A binder for this site on a bacterial DUF433 domain-containing protein faces a mixed chemical problem. Leucines and aromatic rings offer greasy surface, but they lie among glutamates, arginines, histidines and loop backbone that are costly to bury without polar partners.

The target sequence: MERTKVKQRHPLIVKRRDICGGRPTIAGTRIKVSQIVLEYEHLGWTPDEIVRAHPHLTLSQIHAALAYYYDHPEEINEEMRESEELVESLKGEYAKRPTAEAV

The starting binder, a 120-residue nanobody: EVQLVESGGGLVQAGGSLRLSCAASGFNVSISATTWYRQAPGKEREWVAAIYVGGVTDYADSVKGRFTISRDNSKNTVYLQMNSLKPEDTAVYYCNVIIPGRGRGALEYWGQGTQVTVSS

Backbone model:
């Protein structure tokens, strides 16, 4: 490999064979980039809300996962296809709930 | 309306087991991030375990190998199986859920808590 000064574009995202089948994950965790993207893009959660669901992660790590996704959308979208179908089905059931008054 | 009903707490000898339940109504637990927290007297609330949309689980180091979080979609309930209990596990355990809001954003709900007491 070359020894030139190449900036690491995604230093907080790793692919390790023994973690999640080698899928992109947040370094030092078993949390996949696709999990964060599911929550952000498909569940509509903000980064602050995602951190509340993942209390051992930082906003920096959440944004790193999203940055990786926007550089590799086809890779992550293919990985998520089954999960995306599940989420859309569940959101359909959720949308049929009796409407409470707006917050 | 969203409700969370926790149960399964109690008094148990060290080395024993308990299973906590977080029974949900008003939403499908499969679309939630469900987290167990605990708070012992005089300590800050501590994250214990979570189960995410898609079924991925995560655990605090202090409970790995002893506690198991699971979800039963047919009963709309999330469980925390606690084995090899220690006196330091004594706390009020709280169920927390985060679900999608209407439009963008999320809604967060807490249960009232259930006491777990582990005697030596």

Every structure and binding outcome here comes from computation, not from measurement. Numbering runs sequentially along each chain, without an antibody scheme. Mutations are always in the binder, and each mutant is compared with the parent, the best design up to that point.

## Arginine in CDR1

I31→R is predicted to impair binding severely. The binder's I31 rests against the target's L43, L90 and K91, and with arginine there, no reliable complex emerges. A positive charge likely suits neither the leucines nor the lysine.

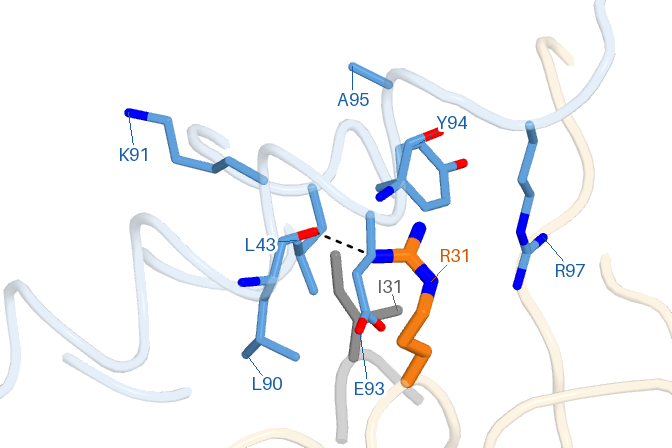
I31→R near the target's L43, L90 and K91, with the old side chain gray, the new one orange and target residues blue. Dashes in these pictures mark polar contacts in a single prediction; the text goes by what most predictions agree on, which may be fewer bonds.

## Two CDR3 glycines

So here's the deal with G101→M + G105→Q: predicted binding stays about the same. Position 105 gives up a backbone hydrogen bond to the target's G44, while M101's backbone finds one to the target's E49. The binder repositions, with gains and losses that may cancel. The parent stays.

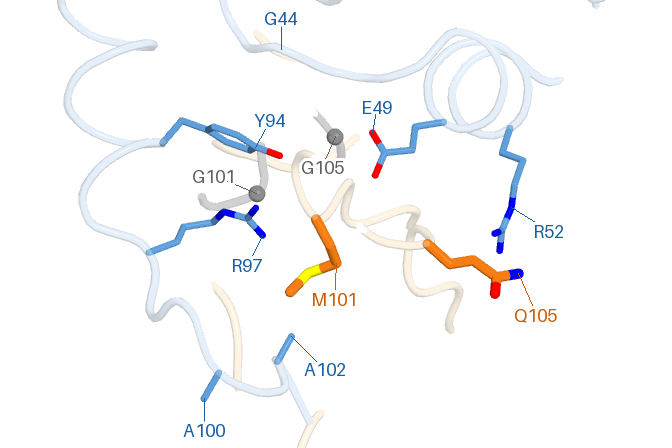
G101→M + G105→Q with the target's G44, E49, R52 and Y94.

## Serine in CDR1

For this binder, I31→S is predicted to hinder binding. Again the complex cannot be placed with confidence. Small serine and long arginine both fall short, which suggests that the target's L43 and L90 want a hydrophobic partner here.

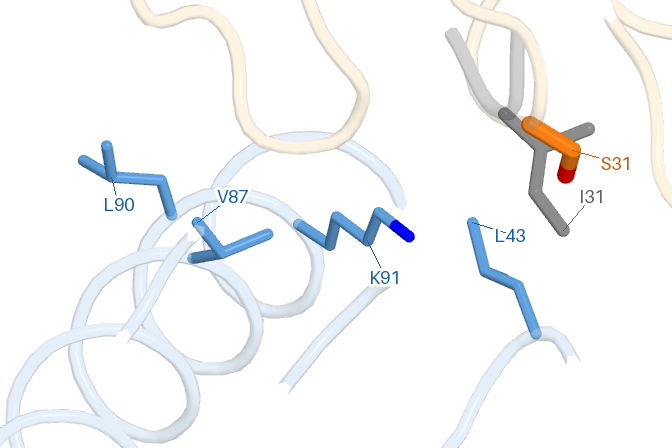
I31→S beside the target's L43, L90 and K91.

## The end of CDR3

E108→Y, modelled against the target: a gain in affinity. The glutamate's salt bridge to the target's R52 goes, and tyrosine lies against both R52 and E49. An aromatic ring can pair well with arginine, and removing an acid near E49 may also help. This mutant becomes the parent.

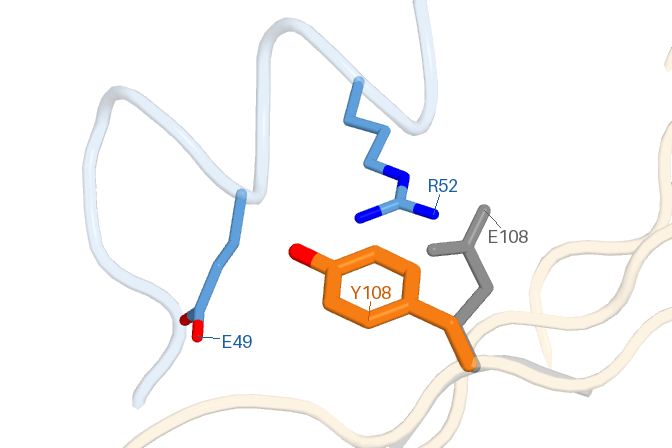
E108→Y with the target's E49 and R52.

## A pair in CDR2

The predicted grip of Y52→Q + D58→E is much tighter than before. Position 52 trades a hydrogen bond to the target's H54 for one to the backbone of its A53, while still touching H54. The longer acid at 58 loses a hydrogen bond to the target's H56 but settles against both H56 and the target's own I31. Credit cannot be divided, and both mutations carry forward.

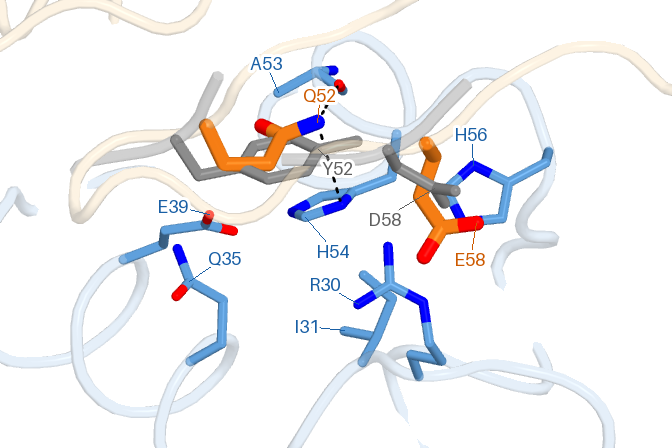
Y52→Q + D58→E among the target's I31, A53, H54 and H56.

## Positions 30 and 100

S30→M + P100→G is expected to raise affinity. Serine only grazes the target's L90 and E93, whereas methionine's long, pliable chain covers both, plus S89. Glycine surrenders proline's contacts with the target's L43 and Y94, but may free CDR3 to settle differently, and the binder's V2 and F27 now reach the target's P98. Either mutation could be responsible, and both join the parent.

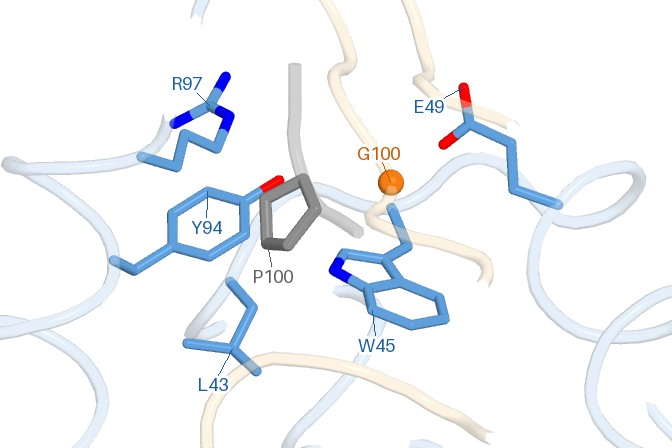
P100→G with the target's L43, W45, Y94 and R97.

## Threonine at 33

A33→T is predicted to impair binding badly. Alanine's methyl sits against the target's W45 and A53, and the mutant yields no trustworthy arrangement. The space seems too tight for a branched, partly polar side chain.

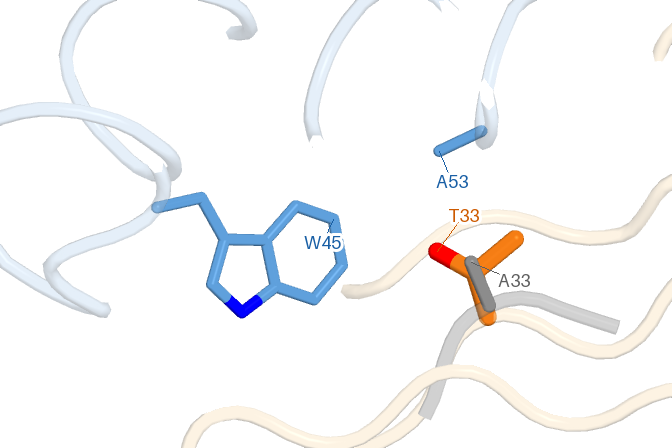
A33→T next to the target's W45 and A53.

## Positions 53 and 108

Here's the deal with V53→A + Y108→N: it is predicted to bind worse. Binder position 53 keeps its backbone hydrogen bond to the target's Q35 but no longer reaches L43, W45 or L90. Asparagine lets go of the target's R52. Both smaller side chains give up buried surface, so either could account for the loss.

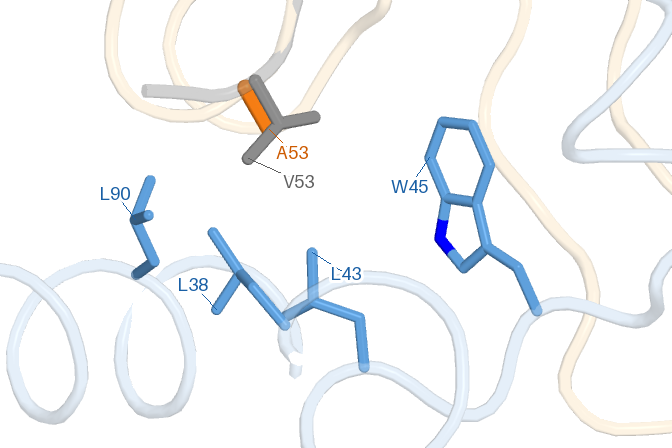
V53→A with the target's L38, L43, W45 and L90.

## Asparagine and leucine in CDR3

For this binder, G100→N + R104→L is predicted to hinder binding greatly. On paper it looks attractive: N100 hydrogen-bonds to the backbone of the target's L43, and L104 removes a positive charge beside the target's R97. But the binder's I99, G101 and L107 lose their holds on the target's Y94, E49 and P98 respectively, hinting at a wider disturbance of the loop.

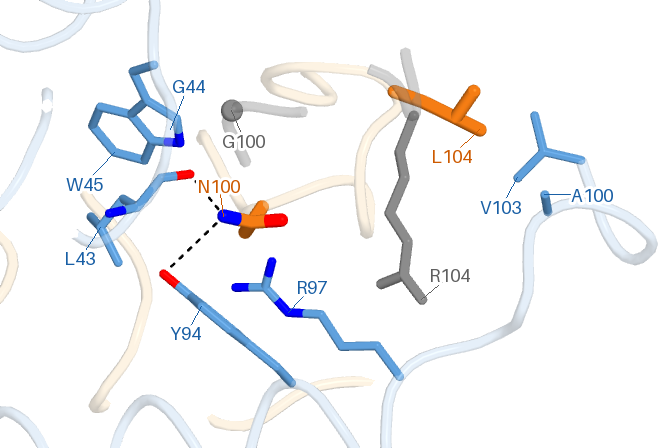
G100→N + R104→L near the target's L43, Y94, R97 and A100.

## Two charges in CDR3

G101→E + A106→K, modelled against the target: a large loss in affinity. Both original residues engage the target's E49, G101 through its backbone and A106 through its side chain. Neither replacement does, and the binder moves. An acid near E49 may be unwelcome, though the lysine could equally be the cause.

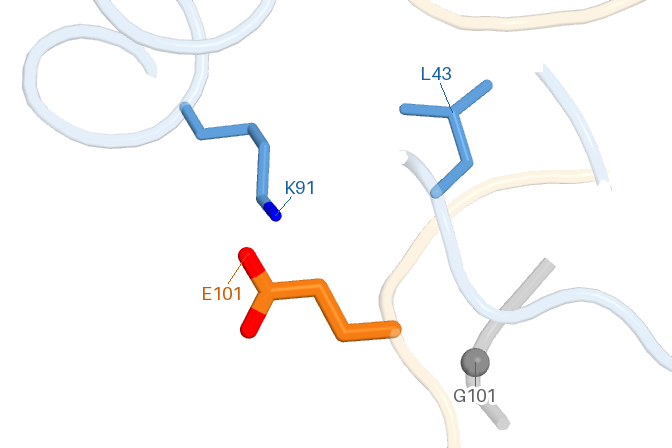
G101→E near the target's L43 and K91, with the old binder laid onto the new pose.

## Positions 27 and 35

The modelled grip of F27→Y + T35→V is far looser than before. Valine fits against the target's A53, but position 27 leaves the target's P98 for Y94. As the binder shifts, its N28, M30 and I31 all lose the target's E93. The contacts don't reveal which modest change sets this off.

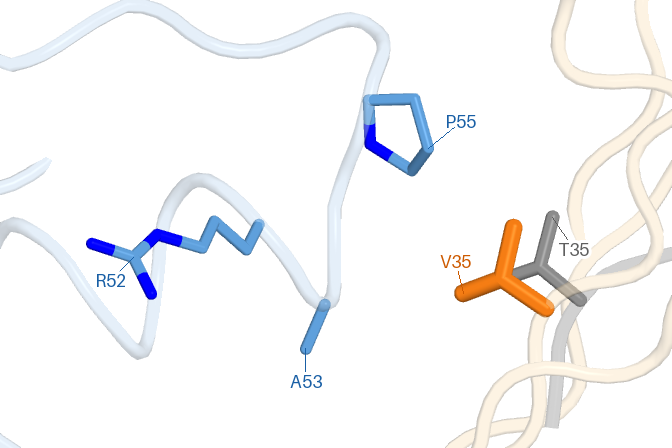
T35→V with the target's R52, A53 and P55.

## Aspartate at 100

G100→D is expected to lower affinity sharply. Aspartate only brushes the target's L43, W45 and K91, and the displaced binder loses contact with the target's P98. This lone mutation implicates position 100 directly, perhaps because the loop needs glycine's small size or backbone freedom.

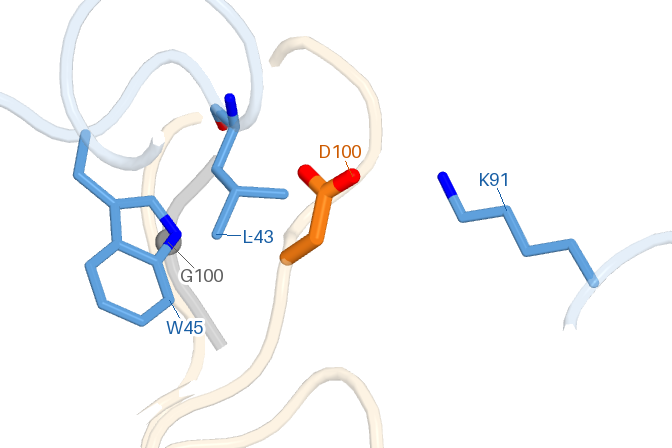
G100→D near the target's L43, W45 and K91, with the old binder laid onto the new pose.

## Tyrosine at 102

R102→Y is predicted to improve binding. Arginine hardly meets the target's G44, while tyrosine lies against it and forms a backbone-to-backbone hydrogen bond. Having no side chain, G44 plausibly offers a flat resting place for a ring. This mutant is the new parent.

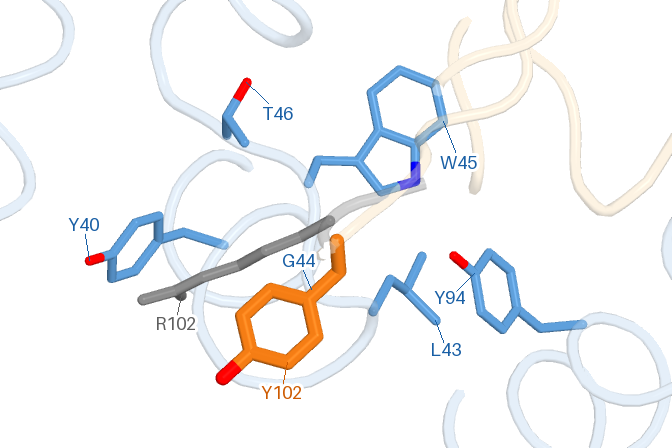
R102→Y with the target's L43, G44 and W45.

## Two reversions

So here's the deal with E58→D + G100→P: predicted binding is much worse. The shorter acid hydrogen-bonds to the target's H56 but loses the target's I31 and H54, including a hydrogen bond that E58 now makes to H54. Proline keeps the backbone bonds that G100 makes in this parent to the target's Y94 and R97, yet the binder's Y102 loses its bond to G44. Shorter reach, a stiffer loop or both may matter.

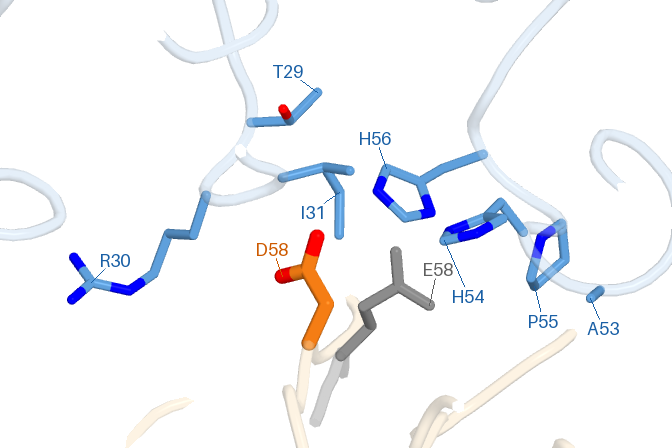
E58→D with the target's I31, H54 and H56.

## Lysine at 58

For this binder, E58→K is predicted to hinder binding severely, leaving no dependable model of the complex. Glutamate can accept a hydrogen bond from the target's H54, which lysine's charged amine cannot. The histidine pair H54 and H56 seems to prefer an acid.

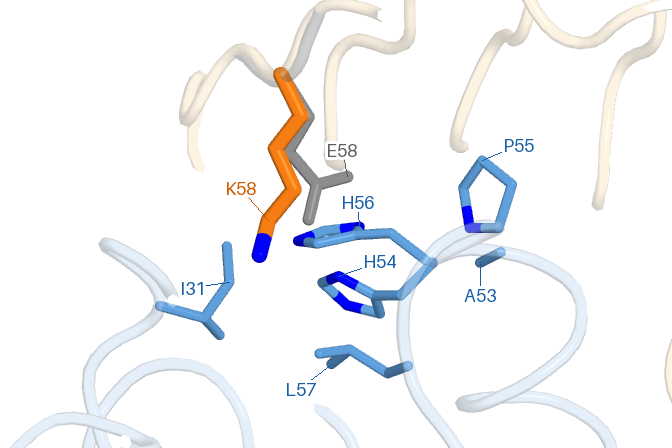
E58→K near the target's I31, H54 and H56, with the mutant laid onto the earlier design's pose.

## Positions 52 and 102

Q52→N + Y102→T, modelled against the target: a steep loss in affinity. Asparagine, one carbon shorter, bonds to the target's H54 instead of the A53 backbone, and the neighbouring binder residue V53 loses the target's Q35 and L43. Threonine abandons the target's G44. With two regions disturbed, neither mutation can be singled out.

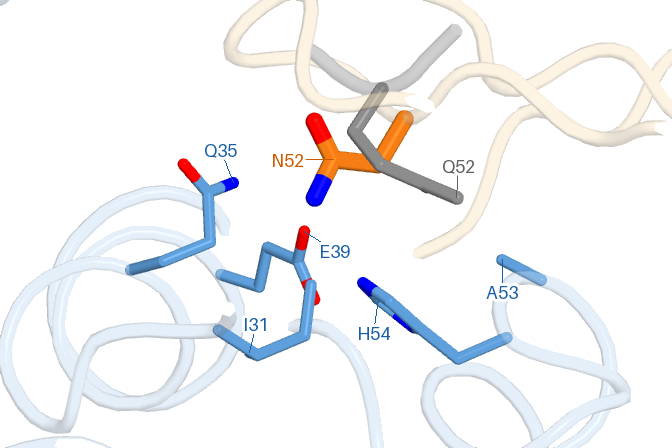
Q52→N among the target's Q35, A53 and H54.

## Alanine and proline in CDR3

The computed grip of G100→A + Y108→P is much looser than before. Alanine meets the target's W45 and E49 but drops the backbone bond to R97, and the binder's Y102 again loses its bond to G44. Proline leaves the target's R52 uncovered. Even a methyl at 100 may be too much, though losing Y108 clouds that reading.

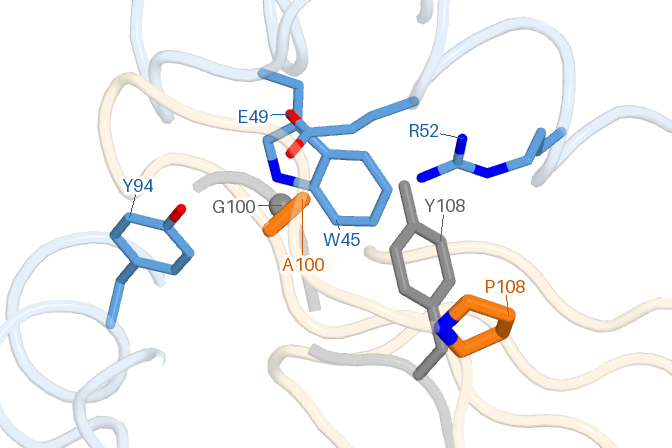
G100→A + Y108→P with the target's W45, E49, R52 and Y94.

## Positions 30 and 100 again

M30→N + G100→L is expected to lower affinity substantially. Asparagine retains only a faint touch on the target's L90, where methionine spans S89, L90 and E93. Leucine finds the target's L43 and Y94, but the binder shifts away from P98. The new greasy contact apparently cannot repay these losses.

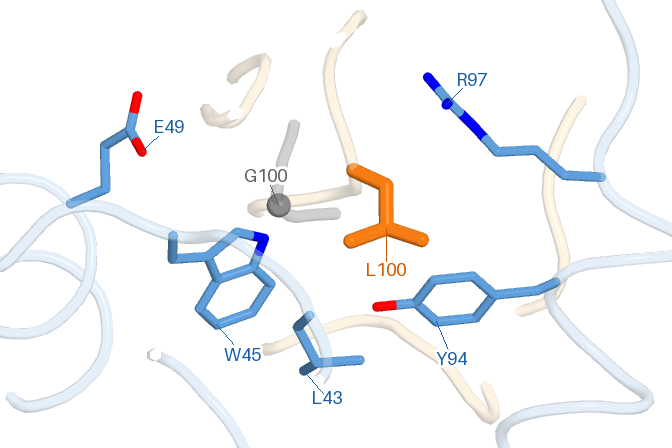
G100→L with the target's L43, W45, Y94 and R97.

## Histidine at 100

G100→H is predicted to impair binding heavily. Histidine touches the target's L43 and K91 and hydrogen-bonds to the L43 backbone, but glycine's bonds to Y94 and R97 vanish. The binder moves, its V2 and F27 leaving the target's P98 and its N28 releasing E93. As with aspartate, adding a side chain seems to upset the whole fit.

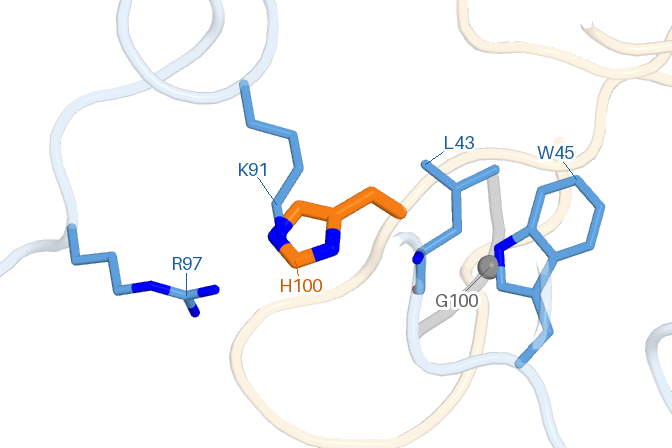
G100→H near the target's L43, W45 and K91, with the old binder laid onto the new pose.

## What this target wants

The best design carries S30→M + Y52→Q + D58→E + P100→G + R102→Y + E108→Y. It is predicted to bind far better than the starting nanobody, with a confidently modelled interface.

Its sequence: EVQLVESGGGLVQAGGSLRLSCAASGFNVMISATTWYRQAPGKEREWVAAIQVGGVTEYADSVKGRFTISRDNSKNTVYLQMNSLKPEDTAVYYCNVIIGGYGRGALYYWGQGTQVTVSS

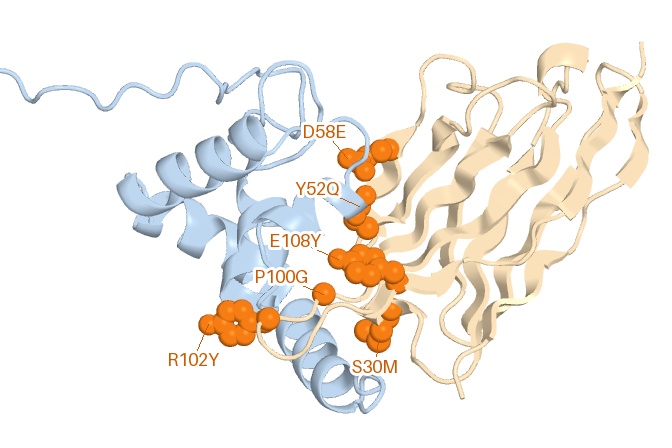
The whole final complex, with the target pale blue, the binder pale orange and the side chains that differ from the start as orange spheres.

In CDR1, the predictions favor hydrophobic isoleucine at binder position 31 and a small alanine at 33 against the target's W45. Methionine at 30 and valine at 53, both touching the target's L90, also look useful, though each was changed only in pairs. Elsewhere in CDR2, the favored combination is long and polar: glutamine at 52 to reach the target's A53 backbone, and glutamate at 58 for its H54 and H56.

In CDR3, the predictions favor tyrosines at 102 and 108, facing the target's G44 and R52, and glycine at 100, whose backbone bonds to the target's Y94 and R97. They argue against polar or charged residues at 31, extra bulk at 33, a positive charge at 58 and a side chain at 100, even one that makes appealing contacts of its own.